Q: The target is the Bradyrhizobium nucleoside diphosphate kinase regulator: MHRDRTAEKRPPIAIDANHFAKLSALSLLTRGPIMEVCEYLREELDRAHVLPAETLRPDIVSLGSQVEFREEQTGTVQEIILVYPLDADITRRRVSVLTPVGAALLGLSVNQTISFHTRTGEKRELTVLKVRRAV

The starting minibinder is: MSEELLREVERLVEDVFREADREAREVAERGLEELKRKTGVDDWEIRQWIFIAAGYHGEMSEEEREEYLEDIRERVRQ

The predicted pose of the binder on its target:
């Protein structure tokens, strides 16, 4: 996973302290195909604004968020729930934060777009359309 | 961290890598129950490591699997 280097650097993400600690621990895995996702997460976590969970705006994508987004290359709209690997289940559209799509969505808000390249070199652009926080 | 825990985590990761995609998650779930029973350990981070392996099952080469196992070894030893 490679962030699009031609895009303006997005502002630091906001994340709650509990998820920050958990993601920081998981991002220490540094080998194999997960390496690029973990490297991206470490970079974002290093500059993140860490907040109490009750102060995080509900329109910011976090763990447990129900996210509707558009794949710009195809125009396809998808809806997923962003989860930790333990809870991933493609048949229920529960997508792990330790995947390229999941990591890219973390910290976005409505109308934000992120670009990245897959392991095969394919460019993907995702635009967040709707965010709902699990209550 | 005990040597018994390291051996059991390593064995479970290897078991997960041997299975087809759907079966890999079933192996992970049953193996984590057994690991808890054998070692008394029910660690959130270890559960994530195992399900990461299950989720990447068909996307790893043999070399990448060995690299992941080494990463796990380093984390458990710490």
């Amino acid at each position: 996973m490679h962030r699009d280097r031609t895009a303006e650097k997005r502002p630091p993400i906001a994340i709650d302290a509990n998820h920050f600690a958990k993601l920081s621990a998981l991002s220490l895995l540094t080998r194999g195909p997960i390496m690029e996702v973990c490297e991206y997460l470490r970079e974002e976590l290093d500059r993140a604004h860490v907040l109490p969970a009750e102060t995080l705006r509900p329109d910011i994508v976090s763990l447990g968020s129900q996210v509707e987004f558009r794949e710009e290359q195809t125009g396809t709209v998808q809806e997923i729930i962003l989860v930790y690997p333990l809870d991933a289940d493609i048949t229920r559209r529960r997508v792990s934060v330790l995947t390229p799509v999941g990591a890219a969505l973390l910290g976005l808000s409505v109308n934000q777009t992120i670009s990245f390249h897959t392991r095969t070199g394919e460019k993907r652009e995702l635009t967040v359309l709707k965010v709902r926080r699990a209550v | 961290m005990s040597e018994e825990l390291l051996r059991e985590v390593e064995r479970l990761v290897e078991d997960v890598f041997r299975e087809a995609d759907r079966e890999a998650r079933e192996v992970a779930e049953r193996g984590l129950e057994e690991l808890k029973r054998k070692t008394g350990v029910d660690d959130w981070e270890i559960r994530q490591w195992i399900f990461i392996a299950a989720g990447y099952h068909g996307e790893m080469s043999e070399e990448e699997r060995e690299e992941y196992l080494e990463d796990i070894r380093e984390r458990v030893r710490q």

Where do they meet?

A: Binder helix 3 covers a hydrophobic patch of target L26, L29, I34, P85, L86 and L98, while helix 4 follows the target loop around R31. All structures and outcomes here are computed predictions about the interface, and none is measured.

Q: Binder Q48 touches target L26 and L86 and hydrogen-bonds to the L86 backbone. What does Q48R do?

A: The modelled interface deteriorates, and the mutant has no reliable placement. Arginine is probably too long to preserve that bond.

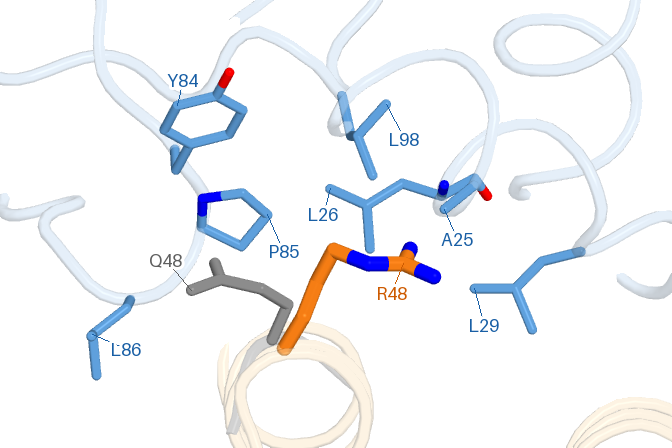
Q48R overlaid on the earlier pose near target L26 and L86, with the old side chain gray, the new orange and the target blue. In every panel, a dashed line is a polar contact in that particular model; the discussion ignores those that don't recur across predictions.

Q: What about F51L, E67A and Y68F? F51 rests on target P85 and L86, E67 grazes R31 and G32, and Y68 meets L29.

A: Together they make the modelled interface deteriorate. The pose is uncertain, and no single substitution can be blamed.

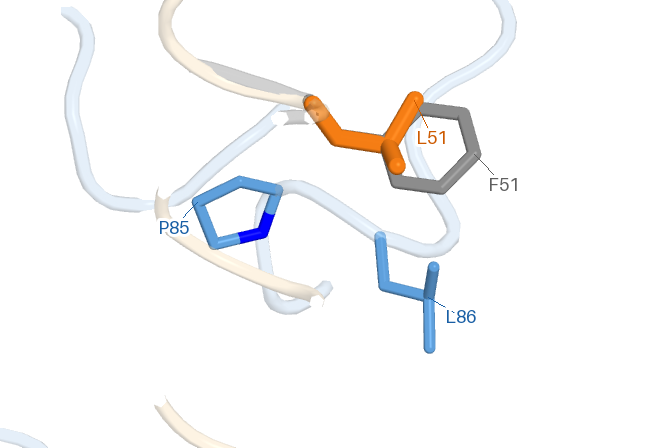
F51L beside target P85 and L86.

Q: Does Q48F suit the space by target L26 and L86?

A: The modelled interface deteriorates, with no dependable pose. Phenylalanine matches the leucines chemically, but its ring cannot make glutamine's hydrogen bond, a likely cost.

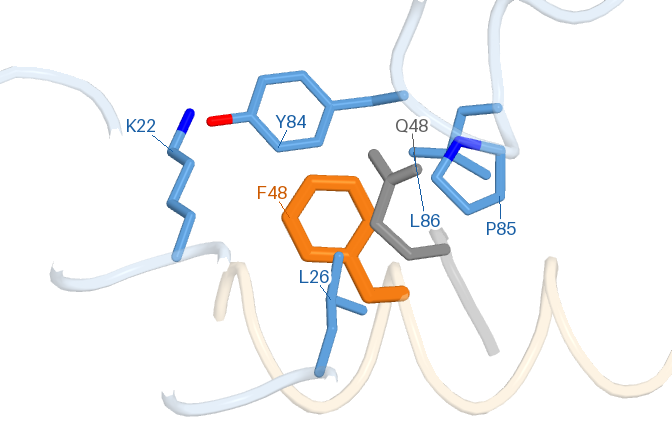
Q48F near target L26, P85 and L86.

Q: L6V changes a residue without lasting target contact, and Y56W one that touches target P33 and I34 and bonds to the L98 backbone. The result?

A: The modelled interface improves, making this the running best. V6 stays clear. W56 keeps P33 and I34 without the bond, and binder Y68 leaves target L29. The broader ring may cover the hydrophobic surface better, though neither substitution is isolated.

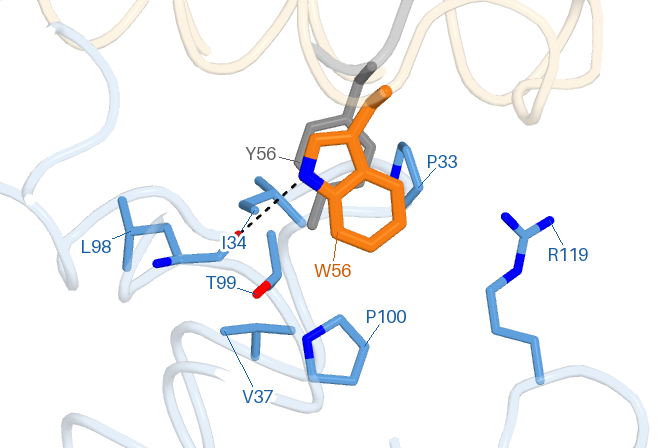
Y56W among target P33, I34 and L98.

Q: E45 touches target A25, R47 skims L86, and E67 skims R31 and G32. How do E45R, R47S and E67R fare?

A: The modelled interface deteriorates and placement becomes doubtful. Binder R67 might repel target R31, but the cause is unresolved.

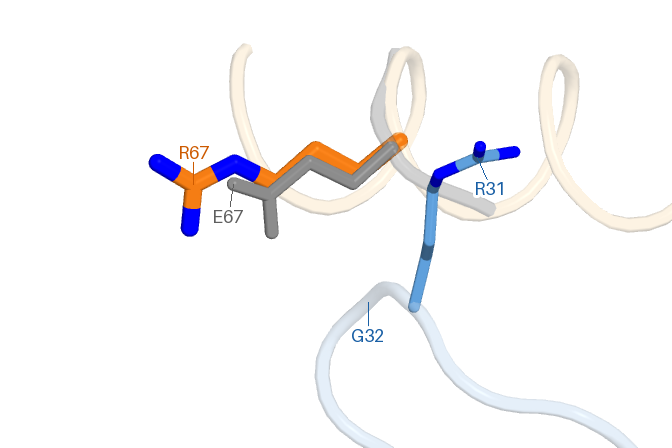
E67R near target R31 and G32.

Q: And W44K, E67T and E74Y? W44 lies against target K22, L26 and Y84, E67 brushes R31, and E74 forms a salt bridge with R31.

A: The modelled interface deteriorates sharply, leaving no trustworthy pose. Losing both a broad aromatic surface and a charge pair plausibly contributes.

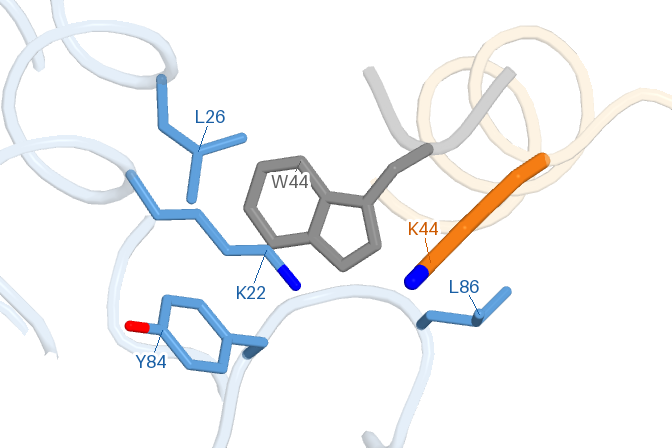
W44K beside target K22, L26 and Y84.

Q: Take Q48E, F51L and A54R. Q48 bonds to target L86, F51 covers P85 and L86, and A54 has no stable contact.

A: A large deterioration of the modelled interface follows, with placement unclear. Unlike glutamine, glutamate normally cannot donate a hydrogen bond, though the other substitutions may matter too.

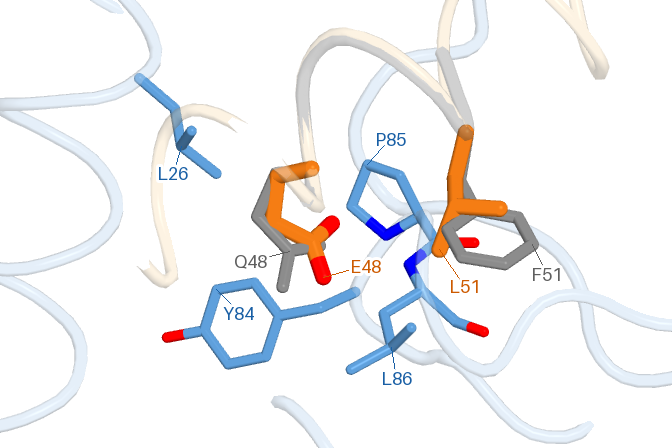
Q48E and F51L overlaid on the earlier pose near target L26, P85 and L86.

Q: What happens when E74P alone replaces that partner of target R31?

A: The modelled interface deteriorates, without a settled pose. Proline removes the charge and may also distort helix 4.

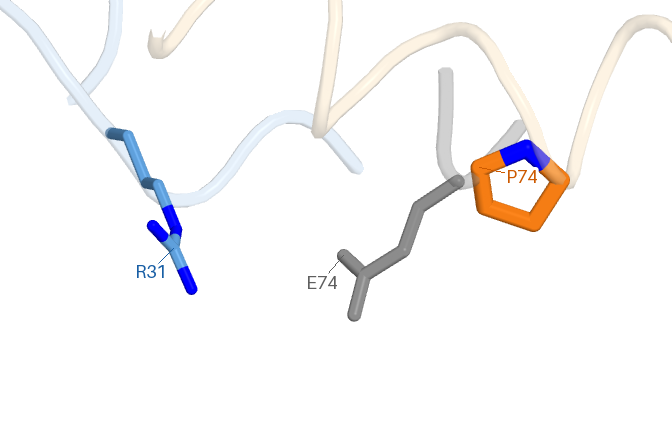
E74P near target R31.

Q: D71 touches target L29 and R31 and bonds to the T30 and R31 backbone. What about D71H?

A: Here the modelled interface deteriorates. H71 keeps only L29, and binder E74 and R75 lose target R31 and L28, despite small gains nearby. The loop's backbone NH groups probably favor a carboxylate.

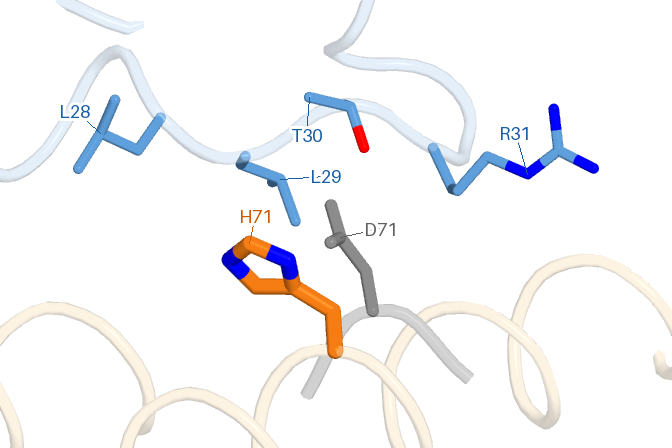
D71H beside target L29, T30 and R31.

Q: F51G strips away the ring resting on target P85 and L86. What follows?

A: The modelled interface improves, and this becomes the running best. G51 hardly reaches either, but binder L32 and R47 now meet target L86, while Q48 shifts its packing from L86 to P85. Removing bulk seems to let the neighbors settle closer.

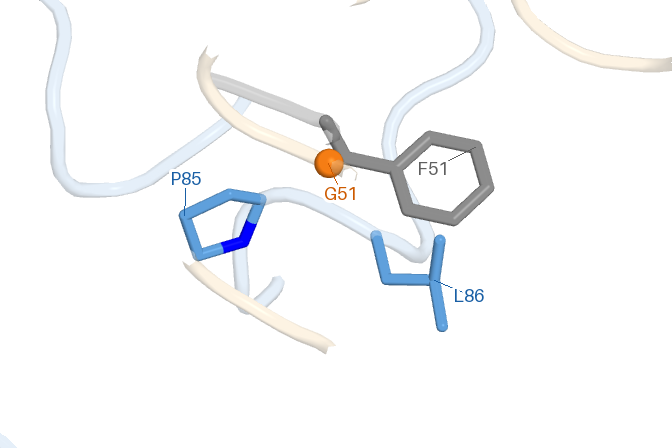
F51G beside target P85 and L86.

Q: I52 contacts target I34, P85 and L98, and I72 just reaches L29. How do I52V and I72L do?

A: With this pair, the modelled interface deteriorates. V52 loses target L98, L72 has no lasting contact, and binder E74 loses its salt bridge. Which loss matters is unclear.

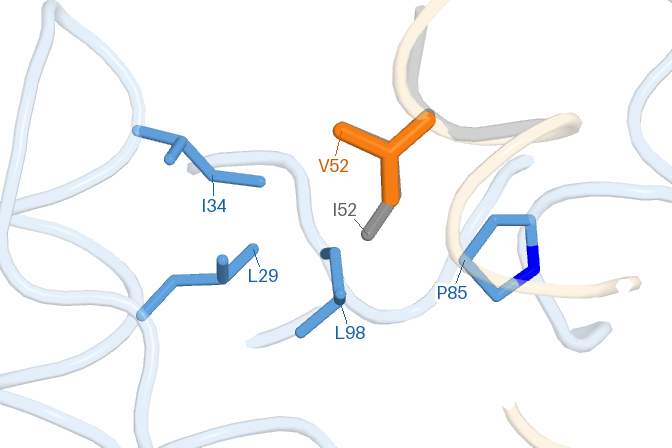
I52V among target I34, P85 and L98.

Q: Consider R25P, G51A and E59S. R25 bonds to the backbone of target L86 and A88, G51 grazes P85 and L86, and E59 grazes P33 and R119.

A: The modelled interface deteriorates greatly, and no pose is convincing. Proline is a natural suspect, since it removes those bonds and can break helix 2, but it is not isolated.

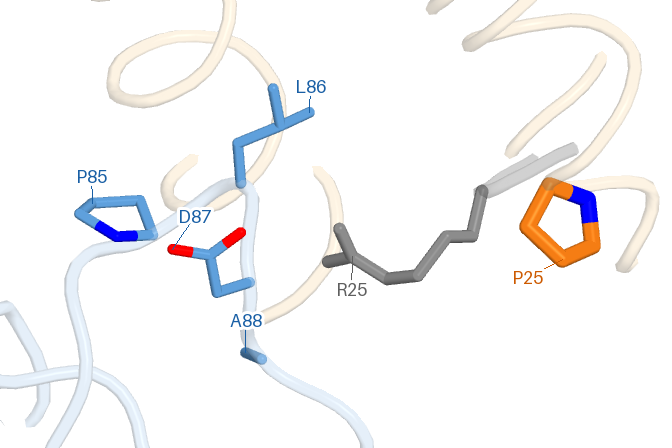
R25P overlaid on the earlier pose near target L86 and A88.

Q: Q48 now touches target L26 and P85, still bonding to L86. What does Q48R do alongside G51?

A: The modelled interface deteriorates severely, with placement uncertain. Removing the nearby ring apparently makes arginine no more welcome.

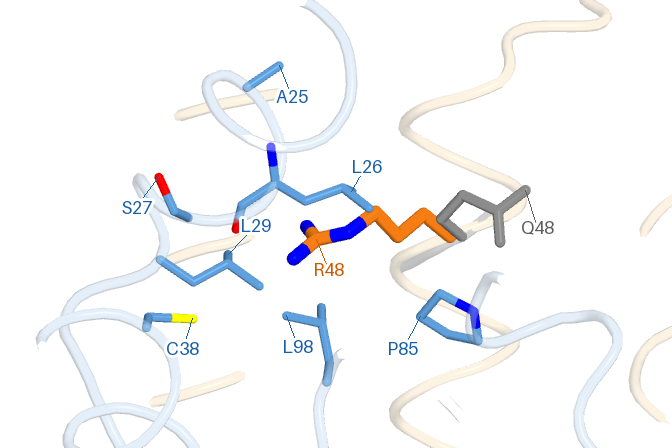
Q48R overlaid on the earlier pose near target L26 and P85.

Q: And Q48I, between the same target residues?

A: Again the modelled interface deteriorates steeply and the pose is unreliable. Glutamine's combination of size and hydrogen bonding seems to be what counts.

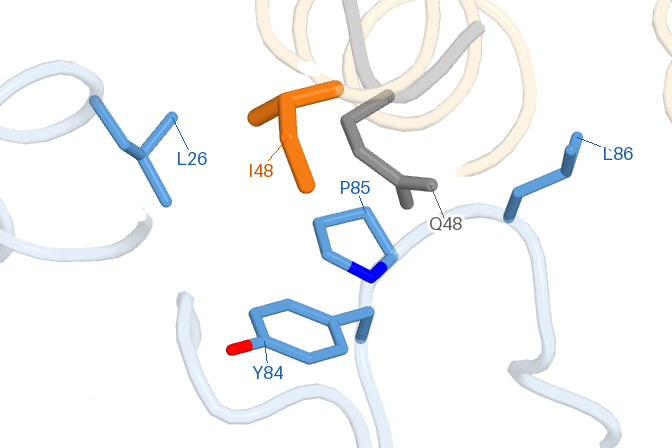
Q48I near target L26, P85 and L86.

Q: E45 touches target A25, G55 has no regular contact, and D71 holds the T30 and R31 backbone. What do E45L, G55D and D71E bring?

A: The modelled interface improves, and all three enter the running best. L45 reaches target A25 and L26, and D55 brushes A88, S96 and T99. E71 keeps the backbone bonds and adds one to T30. Binder R25 trades its A88 bond for a salt bridge to target D89, and binder E70 pairs with R31. Extra hydrophobic cover and a longer acid may both help.

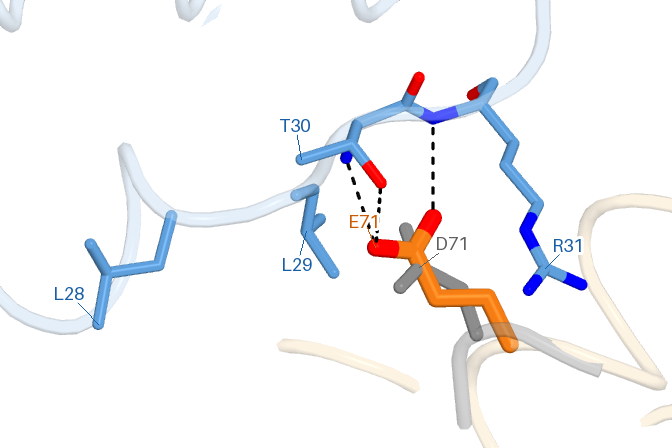
D71E beside target L29, T30 and R31.

Q: R75 touches target L28 and L29 and bonds to the L28 backbone. What about R75K?

A: The modelled interface is essentially unchanged, so R75 stays. K75 keeps only L29, suggesting the L28 bond is dispensable.

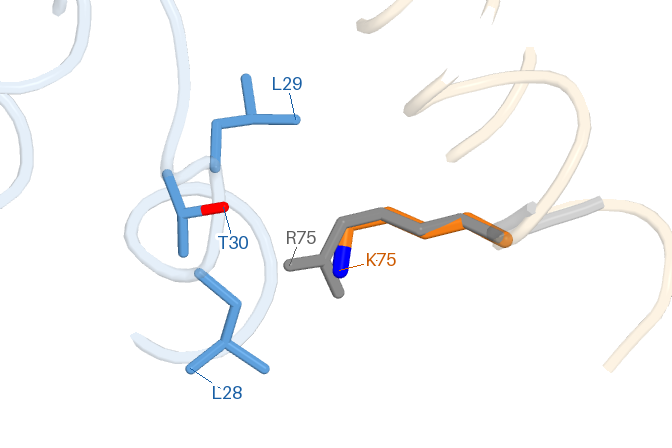
R75K near target L28 and L29.

Q: E4 makes no consistent contact, and E64 meets target P33. Do E4R and E64D matter?

A: The modelled interface holds level, and neither is kept. R4 remains away from the target, and the shorter D64 still reaches P33.

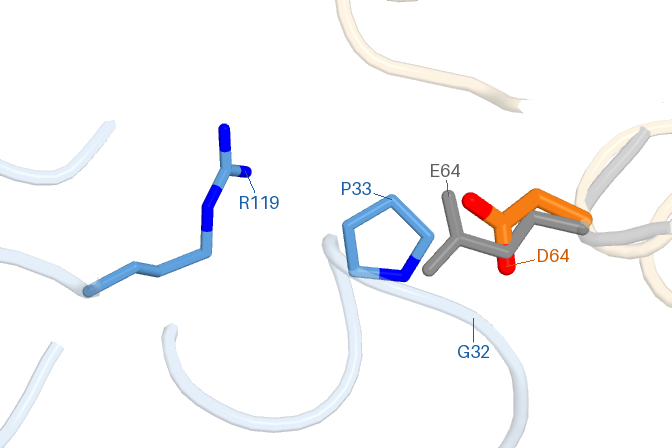
E64D near target P33 and R119.

Q: Y68 skims target L29, E71 bonds to T30 and R31, and E74 pairs with R31. What of Y68W, E71N and E74D?

A: The modelled interface deteriorates heavily. W68 rests on target L29, but N71 loses its bonds and D74 its salt bridge. Binder R25 also loses target D89. The shorter side chains at 71 and 74, one now uncharged, probably hold the loop poorly.

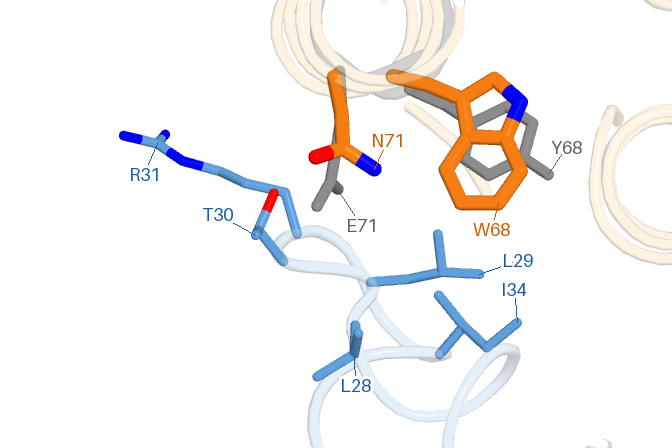
E71N and Y68W near target L29, T30 and R31.

Q: How does I52T fare, where isoleucine touches target I34, P85 and L98?

A: The modelled interface stays about the same, so I52 remains. T52 keeps only I34, while binder Q48 picks up target P85, perhaps compensating. Shortening this side chain is therefore an unconvincing explanation for the earlier I52V and I72L result.

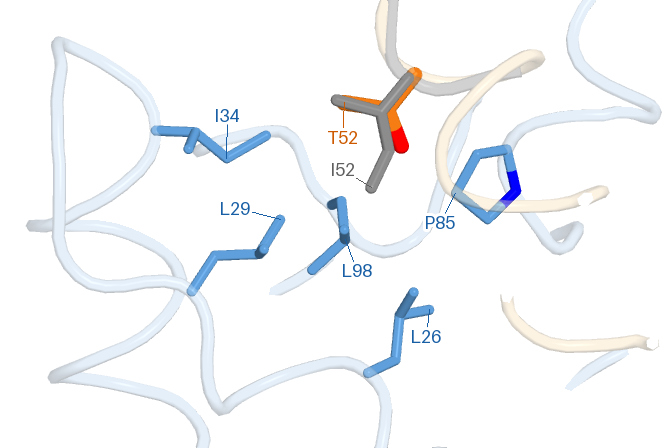
I52T among target I34, P85 and L98.

Q: Which design is best overall?

A: The one carrying L6V, E45L, F51G, G55D, Y56W and D71E: MSEELVREVERLVEDVFREADREAREVAERGLEELKRKTGVDDWLIRQWIGIAADWHGEMSEEEREEYLEEIRERVRQ

Its modelled interface is confident and greatly improved over the start. Here binder W56 also reaches target V37 and P100 and bonds to the L98 backbone.

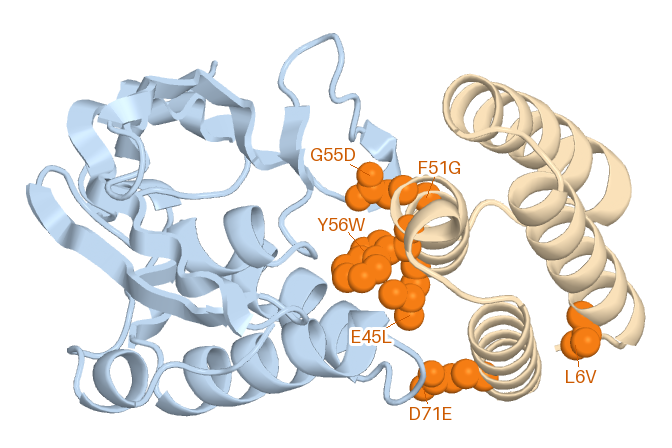
The final complex, with the target pale blue, the binder pale orange and side chains differing from the start as orange spheres.

Q: What does this target want from a binder?

A: The predictions favor glutamine at binder position 48, bonded to the target L86 backbone, and glycine over phenylalanine at 51. Around these, the best design covers the hydrophobic patch with W44, L45, W49, I52 and W56, although 52 tolerates threonine. Acids at binder 70, 71 and 74 suit the target's R31 loop, with 71 accepting backbone hydrogen bonds, and binder R25 pairs with target D89. Binder positions 64 and 75 tolerate conservative substitutions. The predictions argue against replacing Q48, removing the acid at 71 or 74, and putting proline into the contacting helices.